Interviewer: A phenylalanine on a target helix sits amid loops from both the heavy chain (HC) and light chain (LC) of our antibody Fv. The target is a DUF6894 domain-containing protein from an unclassified Mesorhizobium.

Its sequence is: MALYYFHLDNNGTRFPDDGGTECQDVAAVRYEAISFLAEMTRNALPDGDDHKLVIVVRDGGGDLVFRASILFEVETGRLSAPPH

The starting design is: VH: EVQLVQSGAEVKKPGASVKVSCKASGYTFTDYYMHWVRQAPGQGLEWIGGINPHSGETKYRRKFQGRVTMTADTSTSTVYMELSSLRSEDTAVYYCTRAYSPLFKNVLAYWGQGTLVTVSS VL: DVQVTQSPSSLSASVGDRVTITCRSSQSVDVFLGFPYLSWYLHKPGKAPQLLIYGASLRASGVPDRFSGSGSGTDFTLTISSLQPEDFATYYCLQGDKLPLTFGQGTKVEIK

This is the structural model for those sequences.
Amino acid sequence: MALYYFHLDNNGTRFPDDGGTECQDVAAVRYEAISFLAEMTRNALPDGDDHKLVIVVRDGGGDLVFRASILFEVETGRLSAPPH
Amino acid sequence: EVQLVQSGAEVKKPGASVKVSCKASGYTFTDYYMHWVRQAPGQGLEWIGGINPHSGETKYRRKFQGRVTMTADTSTSTVYMELSSLRSEDTAVYYCTRAYSPLFKNVLAYWGQGTLVTVSS
Amino acid sequence: DVQVTQSPSSLSASVGDRVTITCRSSQSVDVFLGFPYLSWYLHKPGKAPQLLIYGASLRASGVPDRFSGSGSGTDFTLTISSLQPEDFATYYCLQGDKLPLTFGQGTKVEIK
Repeated sequence: MALYYFHLDNNGTRFPDDGGTECQDVAAVRYEAISFLAEMTRNALPDGDDHKLVIVVRDGGGDLVFRASILFEVETGRLSAPPH
Repeated sequence: EVQLVQSGAEVKKPGASVKVSCKASGYTFTDYYMHWVRQAPGQGLEWIGGINPHSGETKYRRKFQGRVTMTADTSTSTVYMELSSLRSEDTAVYYCTRAYSPLFKNVLAYWGQGTLVTVSS
Repeated sequence: DVQVTQSPSSLSASVGDRVTITCRSSQSVDVFLGFPYLSWYLHKPGKAPQLLIYGASLRASGVPDRFSGSGSGTDFTLTISSLQPEDFATYYCLQGDKLPLTFGQGTKVEIK
């Protein structure tokens, strides 16, 4: 168990993690970061908006441990369907 | 799949102690904080305390301090709550509940089936 | 301790109605990663409580989108946009920011 700091960037707005999170190892860090990005994606996206989410995880020494991002693009309007 | 299976109902006399077990499966037991919550008849939900199963560190609501002991057995993936000096007001359904994630340790996502403890003279 | 007060204590509504429940905390509920540490639970007699909303506004996995949450600071709201027969329950908010964790007193939702 070690303390890791999960900083979120939500469409350019940064939310720091001041308190940190205990995780077993870097594999647990990866699982938590990706899981939370997926949760935010499911909850946060309005119809028709592009959205970028970034999680940066640092250890107690400030060193980068893990970084993940999701970019969502929504295309609306009339698209040509291929003939079947 | 995450499962929390609690021990069966108990009937106790005032002044006795009760020890409720909560066996966890389907996840890494030591990664998630565990809480205990009770509901007395006709009342709302009341947080009792919580335990970090990795470290054994506990936090208790003040009204239970000195009467409650929470422990974790990593070899059996089981959390225990012991409540002593029982009174009729301790009659309630007792739930164990696991944190949503390590990030959201005070969000109560998975719940045991509950254990009815009845304290009567 | 942080006191958490729900309003109303009970209500009666019909299937299809929009239902709003409020939760007021005696102290400001701090944010984590931009989300207030406030969660909502559904509780039916004989069943364990079920998580609906966390972070004031994030739906837990599998929770229907008719449930939504909002709020910040001391004032929070759970909304059921179109009440269904399975939504008969008592609803609780929980502040997770400060120990001890404190639930609201509950709001019982009854169908007419």

Designer: That is target Phe36, which lies against HC Leu103, HC Phe104, LC Leu33 and LC Phe35, numbering sequentially along each chain. All structures and binding outcomes here are computed, not measured.

Interviewer: Would swapping the starting design for the LC p.Gly34Ile variant improve binding?

Designer: No, it's a large predicted setback. This CDR-L1 glycine only grazes target Phe15, and the variant cannot be placed reliably on the target. The loop may need glycine's flexibility or small size, but there are no dependable new contacts to judge from.

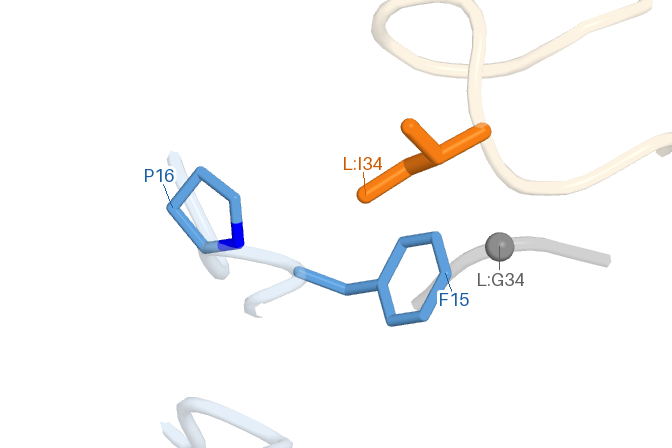
LC p.Gly34Ile overlaid on the earlier pose near target Phe15 and Pro16, with the old residue gray, the new one orange and target residues blue. Only one of the repeated predictions is pictured each time, with dashes for its possible hydrogen bonds; the text follows the consensus of the predictions, so the two can differ.

Interviewer: How would you characterise the outcome of HC p.Tyr100Glu?

Designer: Essentially unchanged predicted binding. The CDR-H3 tyrosine rests against target Glu39 and hydrogen-bonds to it. Glutamate gives up both interactions and brings like charges together, so the contacts don't explain why it is tolerated.

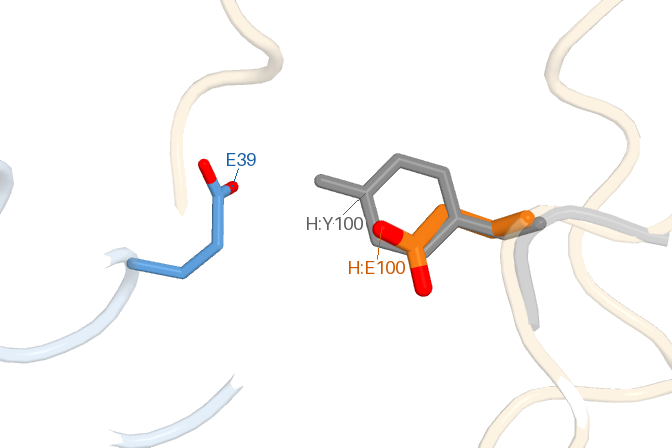
HC p.Tyr100Glu with target Glu39.

Interviewer: Up, down or flat: binding after HC p.His54Tyr?

Designer: Flat, as modelled. Either ring at this CDR-H2 position leans on target Met1, so they seem to do the same job.

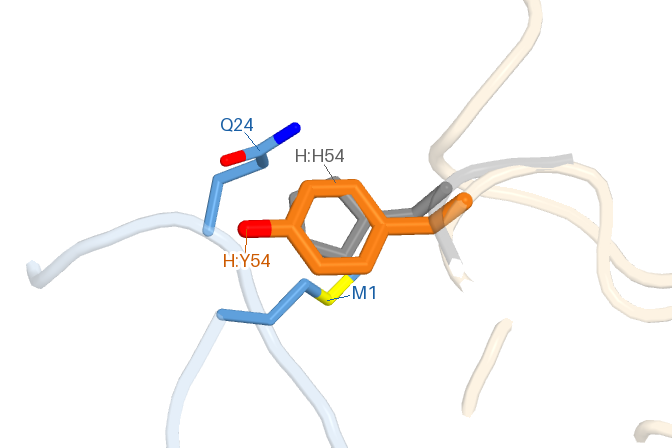
HC p.His54Tyr with target Met1 and Gln24.

Interviewer: What is the expected outcome of HC p.Asp31Ser?

Designer: Probably improved binding, and this variant becomes the running best. The CDR-H1 aspartate brushes target Gln24, while serine brushes both that residue and target Met1. A small neutral side chain may suit a surface that includes acidic target Glu22, though such faint contacts don't establish the reason.

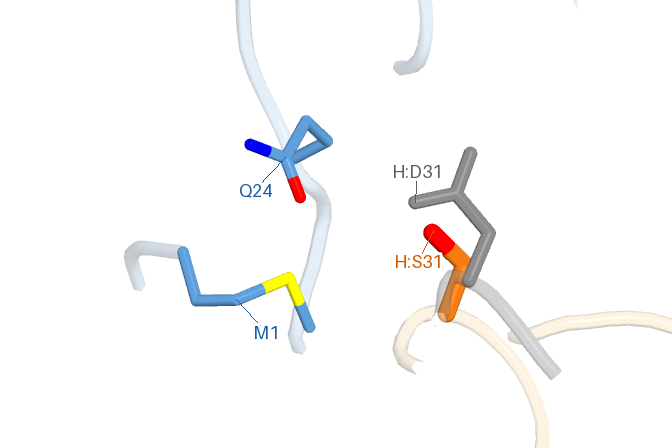
HC p.Asp31Ser with target Met1 and Gln24.

Interviewer: Does adding HC p.Tyr100Phe make this a better binder?

Designer: No, it's predicted to be about the same. The ring stays against target Glu39, but the hydrogen bond goes with the hydroxyl. Elsewhere, LC Leu33 gains contact with target Asp17, and LC Leu58 loses its packing against target Phe36. As with glutamate, the hydrogen bond looks dispensable.

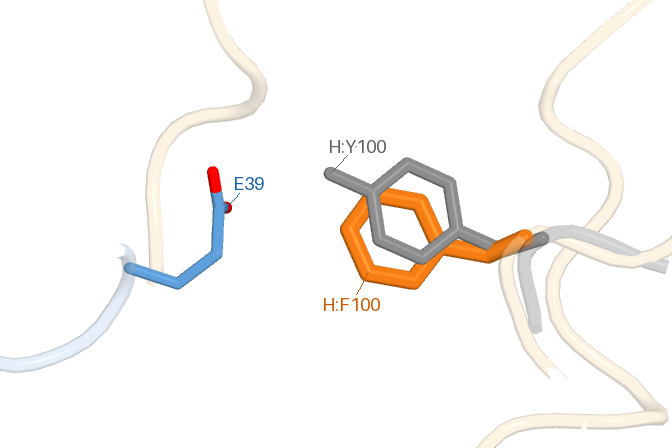
HC p.Tyr100Phe with target Glu39.

Interviewer: Is HC p.Pro102Leu predicted to strengthen or weaken binding?

Designer: Predicted to strengthen it, so the change joins HC Ser31 in the running best. The CDR-H3 proline sits against target Glu32. Leucine keeps that contact and reaches target Cys23, and both it and HC Leu103 gain backbone hydrogen bonds to target Glu32. Proline lacks a backbone NH, so replacing it frees a donor well suited to a carboxylate. That and the longer nonpolar side chain may both contribute.

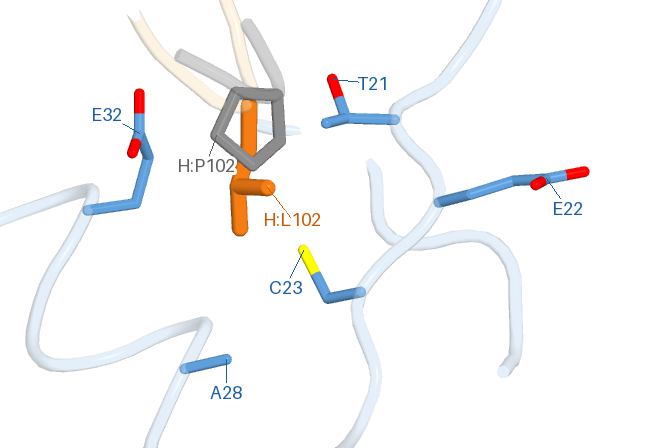
HC p.Pro102Leu with target Thr21, Glu22, Cys23, Ala28 and Glu32.

Interviewer: Would swapping the running best for the HC p.Tyr100His variant help?

Designer: No, the prediction is a lateral move. Histidine hydrogen-bonds to target Glu39 as tyrosine does, a plausible exchange between polar rings. LC Leu58 loses its packing against target Phe36, and tyrosine stays in the running best.

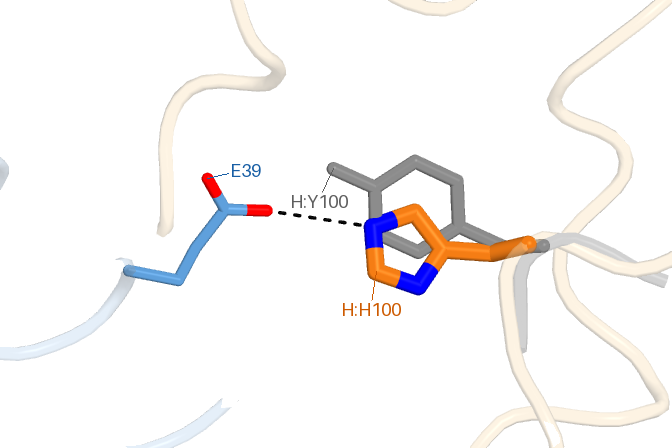
HC p.Tyr100His with target Glu39.

Interviewer: Characterise the outcome of LC p.Leu33His.

Designer: Computed binding is much the same. The CDR-L1 leucine nestles against target Leu8, Asp17 and Phe36. Histidine keeps the latter two and hydrogen-bonds to the backbone of target Phe6, while LC Leu58 again slips off target Phe36. The new polar bond may offset the lost hydrophobic contact. The change isn't kept.

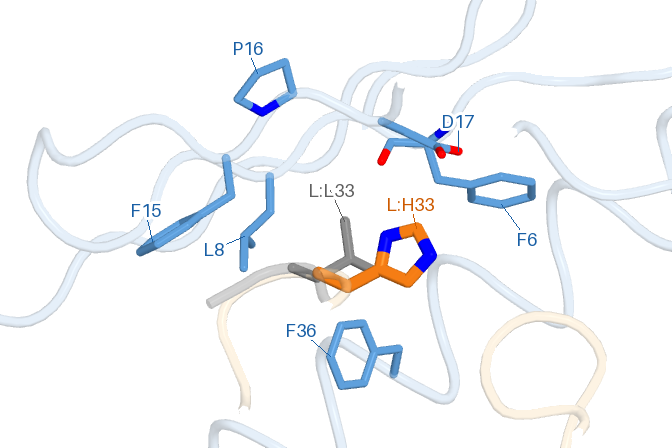
LC p.Leu33His with target Phe6, Leu8, Phe15, Pro16, Asp17 and Phe36.

Interviewer: Is binding up, down or flat after HC p.Thr28Asn?

Designer: Predicted flat. The CDR-H1 threonine hardly reaches target Gln24. Asparagine hydrogen-bonds to it, and so does HC Ser31 in this variant. Such bonds often just replace bonds to water, which could be why they bring no clear gain.

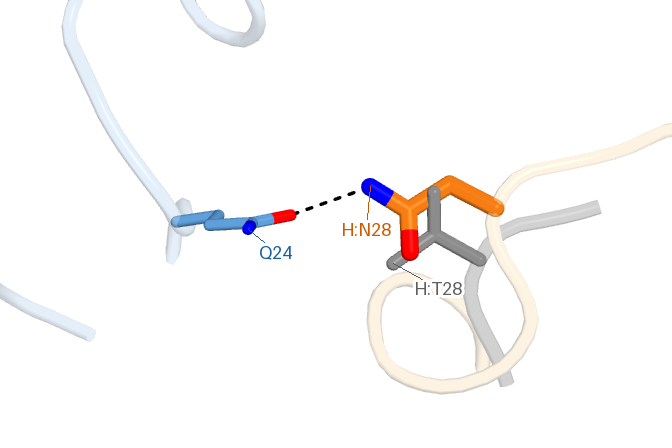
HC p.Thr28Asn with target Gln24.

Interviewer: What outcome is expected for LC p.Tyr37Lys?

Designer: Binding is expected to improve, and the lysine is carried forward. Neither residue at this CDR-L1 position makes a consistent contact with the target, so contacts don't explain the gain. Longer-range attraction to the site's acidic residues is one possibility, and an effect on loop shape is another.

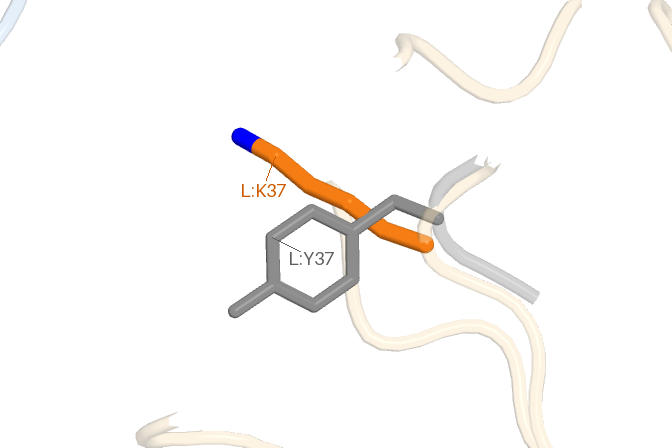
LC p.Tyr37Lys, with no target residue near enough to show.

Interviewer: Does LC p.Asp30Ser make it a better binder?

Designer: No, it's modelled as no different. Neither side chain at this CDR-L1 position engages the target steadily. The change removes a negative charge, which suggests that making the binder more positive isn't enough by itself.

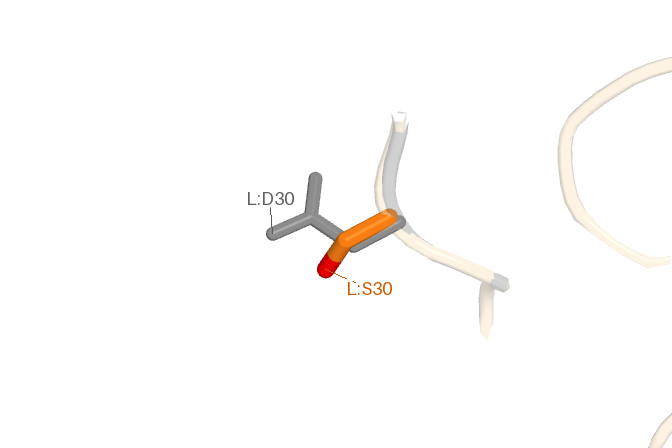
LC p.Asp30Ser, with no target residue within drawing range.

Interviewer: Should LC p.Phe32His strengthen or weaken binding?

Designer: It's predicted to weaken it, so phenylalanine stays. Both rings only skim target Asp17 from CDR-L1. HC Ser101 gains a hydrogen bond to target Glu32, but LC Leu33 loses its packing against target Phe15. The more hydrophobic ring may help hold its loop neighbour in place.

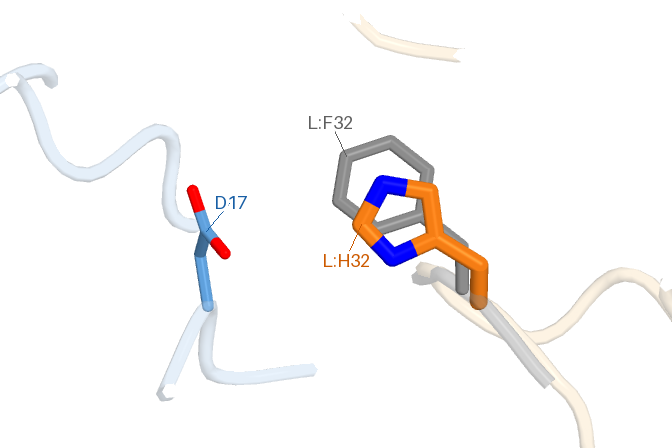
LC p.Phe32His with target Asp17.

Interviewer: With LC Lys37 now present, would HC p.Tyr100His improve on the running best?

Designer: No, it's again a sideways step in predicted binding. This time histidine loses tyrosine's hydrogen bond and scarcely meets target Glu39, and LC Leu58 comes away from target Phe36. Neither interaction appears essential.

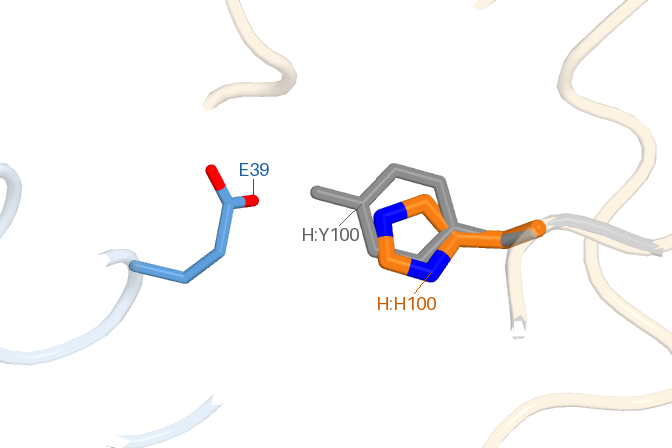
HC p.Tyr100His beside target Glu39.

Interviewer: How would you describe binding after HC p.Ser55Asn?

Designer: About unchanged in the prediction. Neither residue at this CDR-H2 position holds a contact with the target, so exchanging small polar side chains presumably matters little.

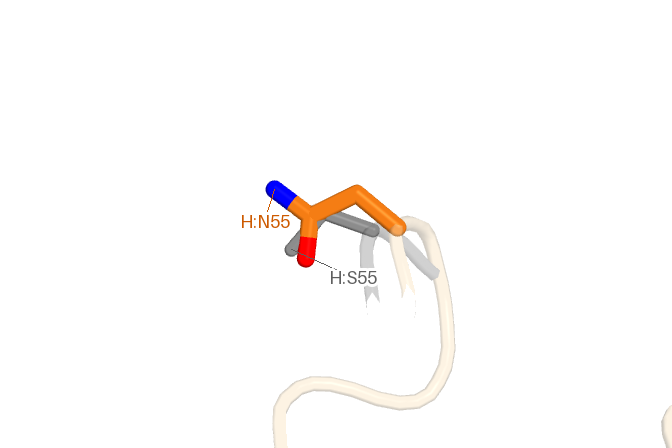
HC p.Ser55Asn, with no target residue close enough to appear.

Interviewer: Up, down or flat after LC p.Leu58Trp?

Designer: Predicted binding is far down. The CDR-L2 leucine fits against target Phe36 and Asn43, whereas tryptophan lies against target Glu39, Met40 and Asn43. HC Thr30 also gains a hydrogen bond to target Gln24. Other variants lose the target Phe36 contact without penalty, so that alone is an unlikely cause. The bulky indole may instead disturb how the binder sits on the helix.

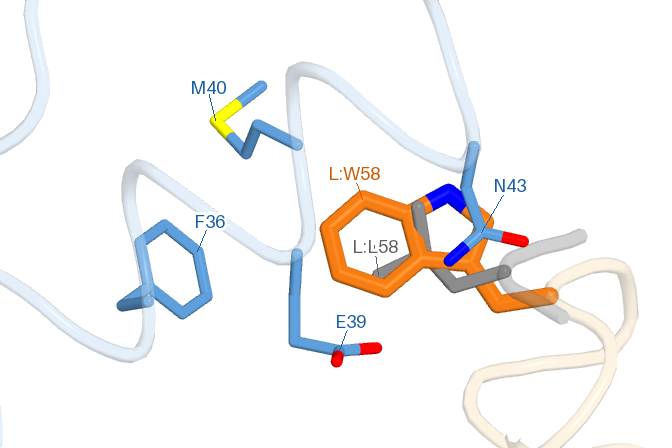
LC p.Leu58Trp with target Phe36, Glu39, Met40 and Asn43.

Interviewer: Which design comes out best overall?

Designer: The one combining HC p.Asp31Ser, HC p.Pro102Leu and LC p.Tyr37Lys. Its predicted binding is far better than the starting design's, and its interface is modelled with confidence.

Its sequence is: VH: EVQLVQSGAEVKKPGASVKVSCKASGYTFTSYYMHWVRQAPGQGLEWIGGINPHSGETKYRRKFQGRVTMTADTSTSTVYMELSSLRSEDTAVYYCTRAYSLLFKNVLAYWGQGTLVTVSS VL: DVQVTQSPSSLSASVGDRVTITCRSSQSVDVFLGFPKLSWYLHKPGKAPQLLIYGASLRASGVPDRFSGSGSGTDFTLTISSLQPEDFATYYCLQGDKLPLTFGQGTKVEIK

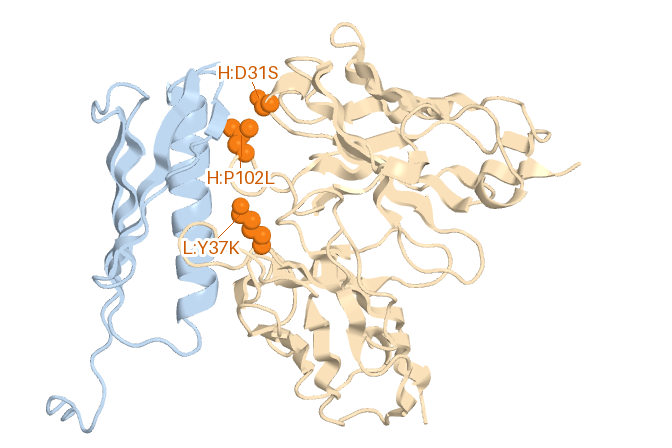
The whole final complex, with the target pale blue, the binder pale orange and side chains that differ from the start as orange spheres.

Interviewer: What does this target want from a binder?

Designer: The predictions favor hydrophobic cover around target Phe36, supplied by HC Leu103, HC Phe104, LC Leu33, LC Phe35 and LC Leu58. Alongside it, LC Tyr54 hydrogen-bonds to target Glu39, and LC Arg59 makes backbone hydrogen bonds with target Arg42 and Asn43. Of these binder residues, only LC Leu33 and LC Leu58 are varied, so the case for the others rests on modelled contacts.

They also favor leucine at HC 102, with a backbone free to bond to target Glu32, a small neutral serine at HC 31, which hydrogen-bonds to target Gln24 in the final model, and lysine at LC 37, for reasons that remain unclear. HC 100 tolerates varied side chains, and further hydrogen bonding to target Gln24 brings no evident gain. The changes to avoid are isoleucine in place of LC Gly34, tryptophan in place of LC Leu58 and, less severely, histidine in place of LC Phe32. At those positions the predictions favor glycine, a medium aliphatic side chain and a nonpolar ring, respectively.